This site asks a binder to cover greasy side chains while also satisfying the charges and exposed backbone around them. The target is a CCL2-like lectin domain-containing protein from Hydnum rufescens UP504, and the binder is a nanobody. All complexes here are models, and the binding outcomes drawn from them are predictions rather than measurements.

Target sequence: MSTYVIISRVLSTTGQALAVQYNPPTKDVPSPLTLAVYDSAKVAENQKWLVYPGDPNGSTVRPIGAVNKVAVPDKSFKLVVGDDSKAGVHEIWFTHKDVSSQPKGTVIQLNDTAKKGVWGATKDPSVNTQIIYGDDAKEVWQSWIFIKV

Starting nanobody: QVQLQESGGGLVQAGGSLRLSCAASGSISRIFMMGWYRQAPGKEREFVAGIWVGNIISYADSVKGRFTISRDNAKNTVYLQMNSLKPEDTAVYYCAVELLRKVGGSYYPDSDNTYWGQGTQVTVSS

Predicted complex (target, then binder):
């Protein structure tokens, strides 16, 4: 399992790179995963994720700074951080075998033959755009660059 | 149209070093990515290293720690410093450039139109 920053292939309206970010929950409500400005000179801790890309059994996607937390879809198909200490709260995600060698990005897909879908932003993302889980439409905002850190 | 001029290839002994350069010219809009691919005889072209907008850098696992990519934005030039070269690094190295376009309110890579150089041969002898 390696530590990654997960970068959108769609830039902000001002041309800034956007990374997937963990947000602490409020009032015990799971916080959504969102996009935030990426600064390669000082990588934010809440933009660092533990993942094992290319594992044939898939991997959890975990925020590096939050114990027993894992990325999961909610009932509205938004990606949130859940507590993996509770039964049935973790999901196994499938990524490309060699994500660091995928300059045009890769999908993050649920490893479940009965449920298909991929992580995505929206067409015109900004800071705080929520990450959603939906059908693979092969859109650029459903493609992610993984940067090992 | 974009023209890419590679230089710096050649013959080197194993353990040696080479530095590749690629200068982009012509009708250059905003650059999303500049990078290097390589192709050995009888093999598929493979990604080596790339540098994206926001100074985001990535390497293929086979070259990480040995190769360093850098960019001179004023010259629209990308460099690949290749150290500790091995015979398996022998290939034609191609410069690649992907441009941005603005669609609606956001910047998107023009992923259907990657520009390629003509390639430069790197040969690493045992």
């Amino acid at each position: 399992m390696s530590t990654y920053v997960i970068i959108s292939r769609v830039l902000s309206t001002t041309g800034q790179a956007l990374a997937v970010q963990y947000n602490p929950p409020t009032k015990d409500v799971p916080s959504p995963l969102t996009l935030a400005v990426y600064d390669s000179a000082k990588v934010a801790e809440n933009q660092k994720w533990l993942v094992y890309p290319g594992d044939p059994n898939g991997s959890t996607v975990r925020p590096i700074g939050a114990v027993n937390k894992v990325a999961v879809p909610d009932k509205s198909f938004k990606l949130v951080v859940g507590d993996d200490s509770k039964a049935g709260v973790h999901e196994i995600w499938f990524t490309h075998k060699d994500v660091s060698s995928q300059p045009k990005g890769t999908v993050i897909q649920l490893n479940d033959t009965a449920k298909k879908g991929v992580w995505g932003a929206t067409k015109d993302p900004s800071v705080n755009t929520q990450i959603i889980y939906g059908d693979d439409a092969k859109e650029v905002w459903q493609s992610w660059i993984f940067i090992k850190v | 149209q974009v023209q890419l001029q590679e230089s710096g290839g050649g013959l080197v002994q194993a353990g040696g070093s080479l530095r590749l350069s690629c200068a982009a010219s012509g009708s250059i809009s905003r650059i999303f990515m500049m990078g290097w691919y390589r192709q050995a005889p009888g093999k598929e072209r493979e990604f080596v290293a790339g540098i994206w907008v926001g100074n985001i850098i990535s390497y293929a696992d086979s070259v990480k720690g040995r190769f360093t990519i850098s960019r001179d934005n004023a010259k629209n030039t990308v460099y690949l410093q290749m150290n500790s070269l091995k015979p398996e690094d022998t290939a034609v190295y191609y410069c690649a450039v992907e441009l941005l376009r603005k669609v609606g309110g956001s910047y998107y890579p023009d992923s259907d139109n990657t520009y390629w150089g003509q390639g430069t041969q790197v040969t690493v002898s045992s």

Numbering is sequential along each chain, not by an antibody scheme. Residues belong to the binder unless marked as the target's.

The site is mostly loops, with a strand at target I145 to K148. The nanobody meets it with all three CDRs and part of its framework. This starting design is the current lead until another outranks it.

## Design 1

W52T, Y107L and Y108E give a large predicted loss. In the lead, W52 in CDR2 rests on target P103 and I145. In CDR3, Y107 covers target L11, T13 and G15, while Y108 covers target V10, V140 and W141. No reliable pose emerges, perhaps because so much aromatic surface goes at once.

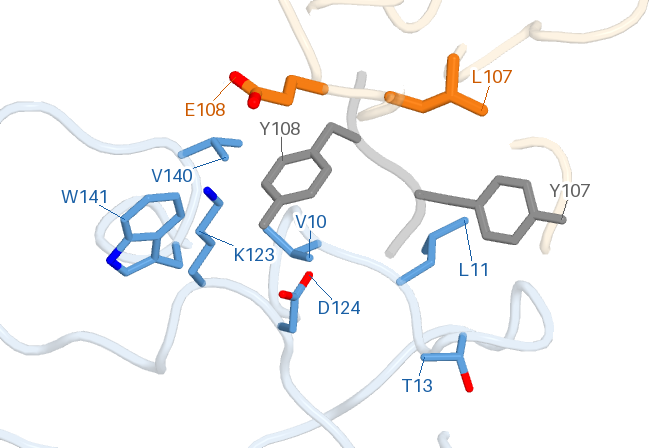
Y107L and Y108E overlaid on the earlier pose near target L11 and W141, with old side chains gray, new ones orange and target residues blue. Here and below, any dashes link polar atoms that lie close in one sampled model; the text counts only contacts that most of the models share.

## Design 2

With S58F, P109L and S111R, the modelled interaction gets much weaker. S58 in CDR2 had hydrogen-bonded to the target S100 backbone, which a phenylalanine side chain cannot do. P109 had lain against target R9 and V140. The new pose is too uncertain to assign blame.

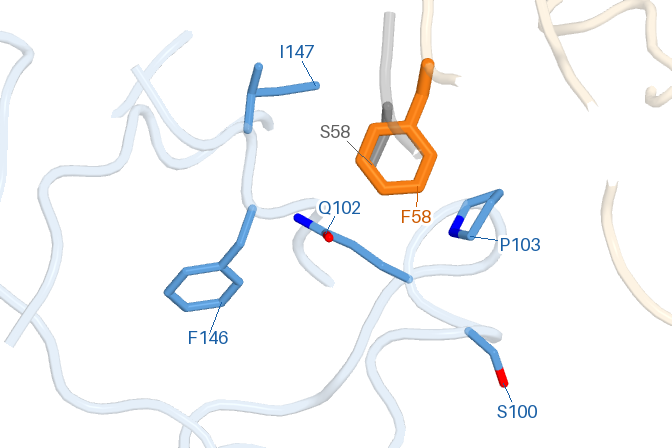
S58F beside target S100, P103 and I147.

## Design 3

F32Y, G104N and S106V leave the ranking essentially unchanged. In CDR1, Y32 keeps the packing on target L11 and hydrogen-bonds to the target R9 backbone. However, V106 lacks serine's bond to target D124, and Y107 loses its backbone pairing with target L11. These effects may cancel, and the lead stays.

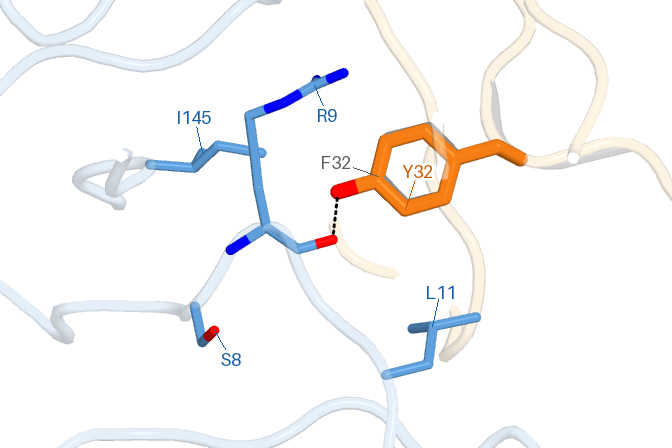
F32Y near target R9 and L11.

## Design 4

R30N, E98D and V103Y are predicted to impair binding. E98 in CDR3 forms a salt bridge with target R9, but D98 makes no lasting contact, plausibly because it is a methylene shorter. F32 also slips off target R9, and N30 drops arginine's light touch on target G15.

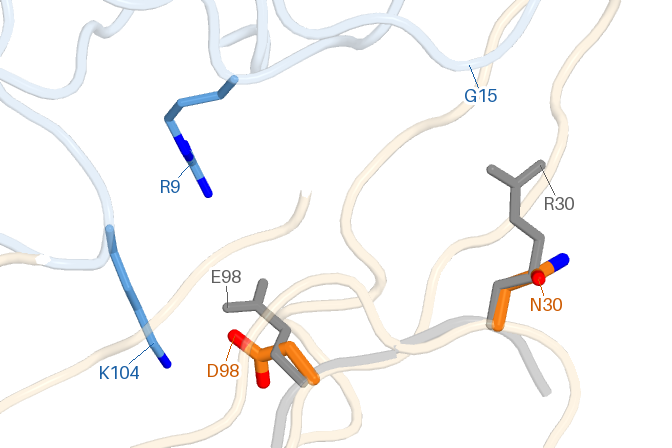
E98D and R30N with target R9, G15 and K104.

## Design 5

The design carrying F32Q, M33V and S58H ranks far worse. A polar amide replaces the ring that sat on target R9 and L11, and a bulkier histidine replaces the serine bonded to target S100. Either could matter, but the model settles on no dependable pose.

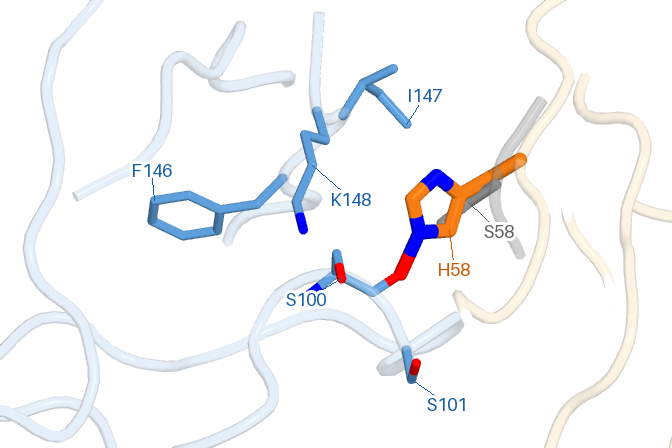
S58H near target S100, S101 and I147.

## Design 6

A large predicted loss follows F32I, N55V and S58G. Isoleucine keeps position 32 hydrophobic but offers target R9 no flat face, and glycine removes the hydroxyl at 58. The placement is again uncertain, so these explanations are tentative.

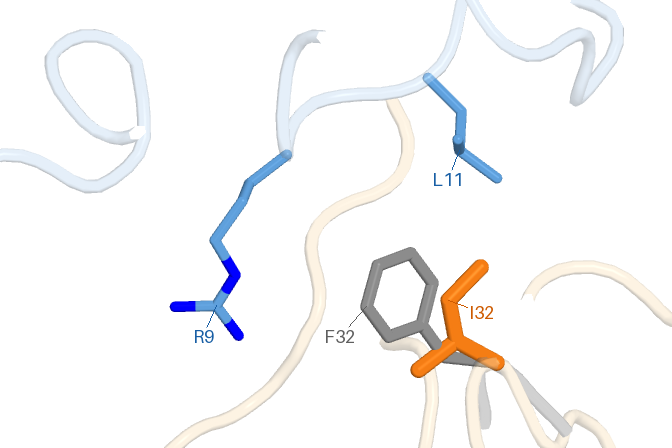
F32I beside target R9 and L11.

## Design 7

G104L, G105F and S106R, all in CDR3, make the modelled interaction much weaker. R106 forms a salt bridge with target D124 and bonds to the backbone of target L11 and S12, while Y107 loses its hold on target L11 and T13. Design 3 tolerates the same Y107 losses, so contacts alone do not explain this. Replacing both glycines may strain the loop.

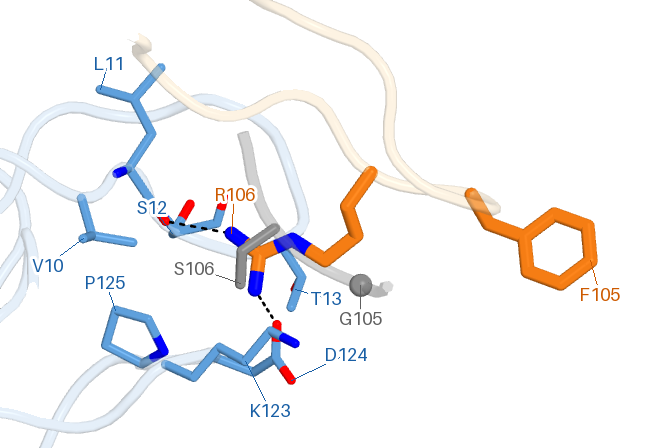
S106R and G105F near target L11, S12 and D124, with the old binder overlaid on the new pose.

## Design 8

V53F, Y107F and S111A rank far worse. V53 in CDR2 and Y107 both contact target L11 in the lead. The changes add bulk to one and strip a hydroxyl from the other, but without a trustworthy pose the cause stays open.

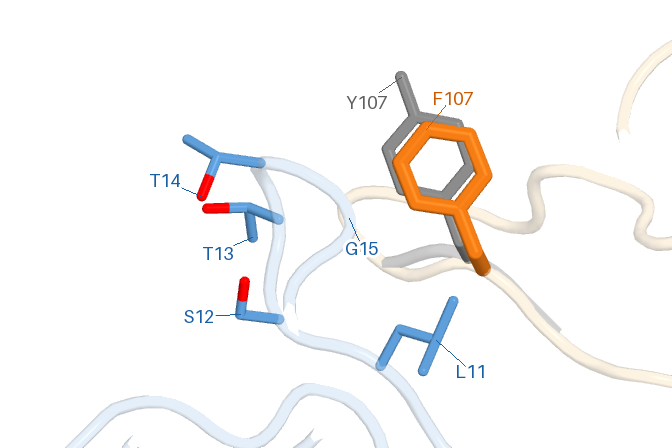
Y107F beside target L11, T13 and G15.

## Design 9

G54E, K102Y and Y108I are predicted to impair binding severely. E54 in CDR2 leans on target A17 in place of glycine's backbone bond to target S40. I108 keeps target V10 but gives up tyrosine's contacts with target K123, V140 and W141, and Y102 finds no stable partner. The new packing seems too little to compensate.

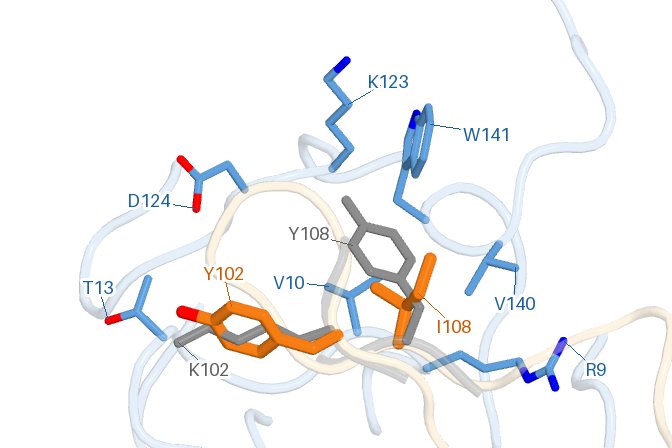
Y108I and K102Y with target V10, T13, V140 and W141.

## Design 10

For E98S, S106Y and Y107R, the predicted loss is large. The changes remove the charge facing target R9, the small hydroxyl bonded to target D124 and the ring over target L11. Disturbing these together may be why no convincing pose appears.

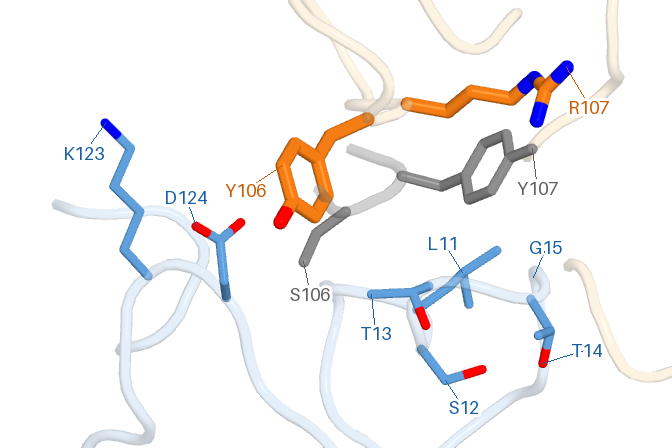
Y107R and S106Y overlaid on the earlier pose near target L11, T13 and D124.

## Design 11

W52Y, G54N and T114D give a predicted gain. Y52 preserves the packing on target P103 and I145 and adds a hydrogen bond to that proline's backbone. N54 bonds to the backbone of target A17, replacing the bond to target S40. In CDR3, D114 turns a hydrogen bond with target K104 into a salt bridge. Better polar pairing probably helps, though no change is isolated. All three carry forward as the current lead.

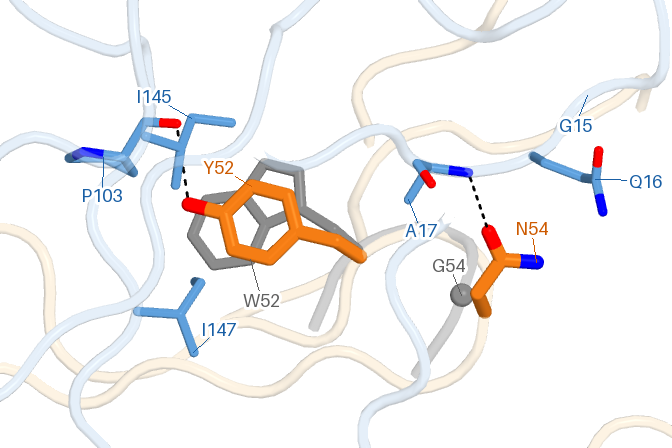
W52Y and G54N with target A17, P103 and I145.

## Design 12

The modelled interaction gets much weaker with F32Y, Y52K and Y107V. K52 still reaches target I145 but abandons target P103. V107 retains the backbone pairing with target L11 yet no longer covers target T13 and G15, and Y32 moves off target R9. Backbone pairing alone appears insufficient.

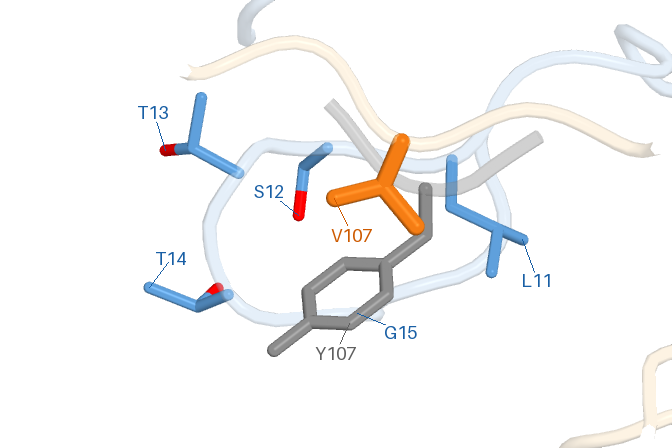
Y107V beside target L11, T13 and G15.

## Design 13

N54F, L100E and Y108E rank worse. F54 trades the bond to target A17 for packing on target I7, L11 and A17. E108 leaves the patch around target V10 and V140 for a salt bridge with target K138. In CDR3, E100 sets a charge against target L11, which may be costly.

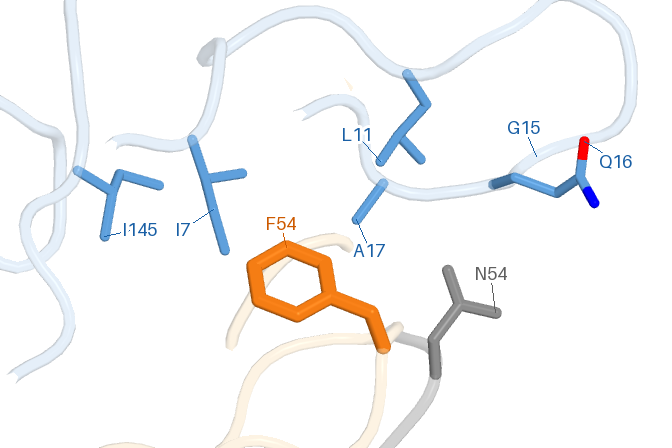
N54F near target I7, L11 and A17.

## Design 14

R30Q, F32Q and Y108F bring a large predicted loss. F108 lacks the hydroxyl suited to bonding the target K123 backbone, and Q32 removes the ring from target R9 and I145. As in design 5, which also carries Q32, the pose is unreliable.

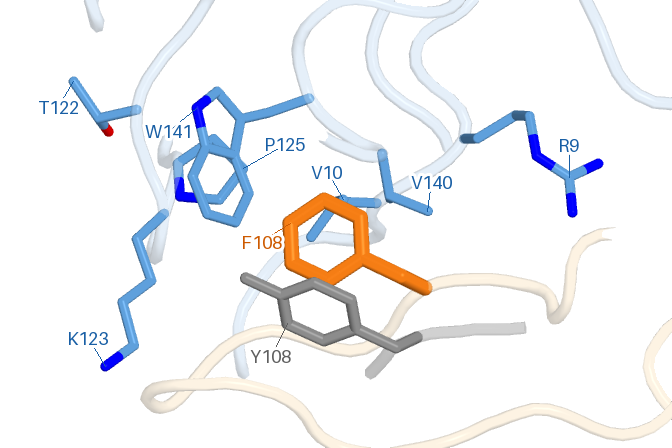
Y108F overlaid on the earlier pose near target K123, V140 and W141.

## Design 15

V53F, S106M and Y108Q are predicted to impair binding. F53 extends from target L11 to A17. M106 spreads over target S12, T13, D124 and P125 but gives up serine's hydrogen bond, and Q108 keeps only target V140. The extra hydrophobic contact seems not to repay these losses.

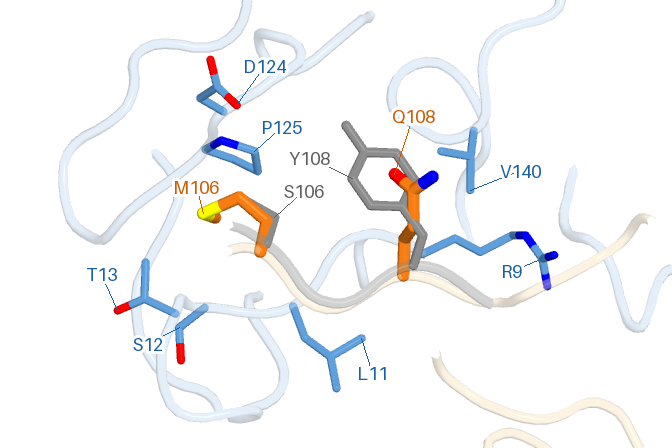
S106M and Y108Q with target T13, D124, P125 and V140.

## Design 16

With Y52D, L100K and P109W, the design ranks far worse. Charges replace the side chains that lay on target P103, I145 and L11, and a large indole replaces the proline beside target R9. Poorly matched charge and crowding are plausible causes, though the model cannot place the binder with confidence.

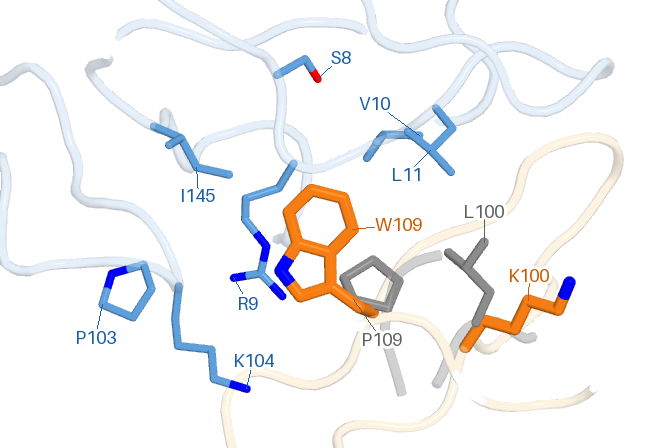
P109W and L100K near target R9, V10 and L11.

## Design 17

S58E, L100V and Y108Q make the modelled interaction stronger. S58 only grazes the target in the lead, whereas the longer E58 bonds to the target S101 backbone and lies along target I147. V100 eases away from target L11. Q108 holds target V10 and V140 while releasing K123 and W141, and R30 now bonds to the target G15 backbone. Since Q108 also appears in design 15, its effect may depend on its neighbours. All three changes join the current lead.

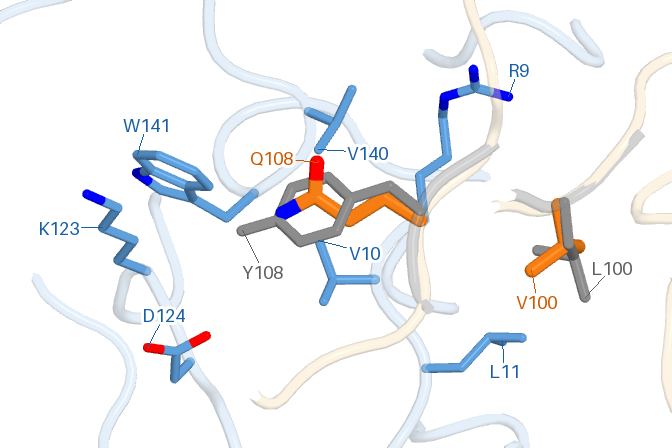
Y108Q and L100V with target V10, L11 and V140.

## Design 18

R30N, E58S and E98D produce a large predicted loss. N30 lets go of target G15, and S58 loses the bond to target S101. D98 keeps the lead's salt bridge with target K104 but not that with target R9. Each side chain is shorter, suggesting that reach matters here.

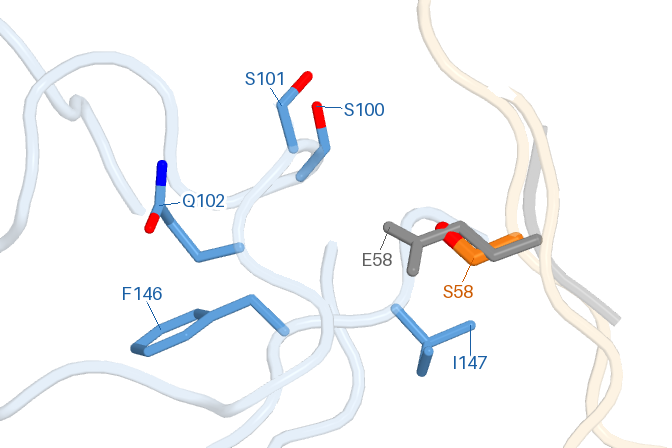
E58S near target S100, S101 and I147.

## What the predictions favor

The best overall is design 17, which ranks far better than the start and has a confidently modelled interface. It carries W52Y, G54N, S58E, L100V, Y108Q and T114D.

Final nanobody: QVQLQESGGGLVQAGGSLRLSCAASGSISRIFMMGWYRQAPGKEREFVAGIYVNNIIEYADSVKGRFTISRDNAKNTVYLQMNSLKPEDTAVYYCAVELVRKVGGSYQPDSDNDYWGQGTQVTVSS

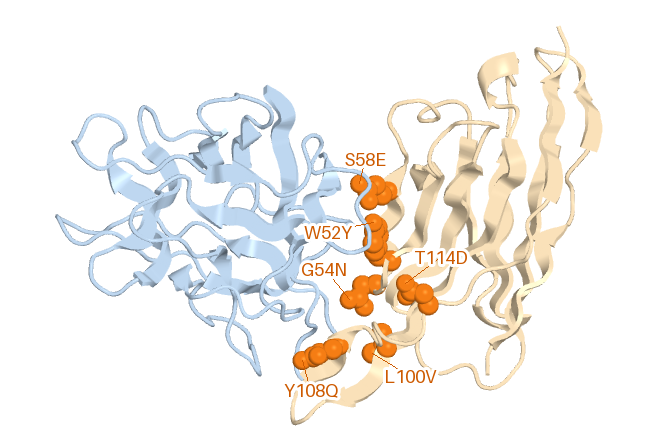
The final complex, with the target pale blue, the binder pale orange and the changed side chains as orange spheres.

Because the changes come in groups, individual preferences are inferences. The predictions favor aromatic rings at 32, over target R9, L11 and I145; at 52, over target P103, I145 and I147; and at 107, where tyrosine covers target L11 and T13 to G15. Framework Y37 and F47 add cover on target P103. Position 108 can do without a ring, as glutamine still packs on target V10 and V140.

Acids suit the target's basic residues: E98 for R9 and K104, D114 for K104, and D61 for K148. R30, N54 and E58 reach the target backbone at G15, A17 and S101, respectively, while the small S106 bonds to target D124.

The predictions argue against shortening E98, charging position 52 or 100, losing the ring at 32 or 107, and adding bulk at 53, the CDR3 glycines, 106 or P109.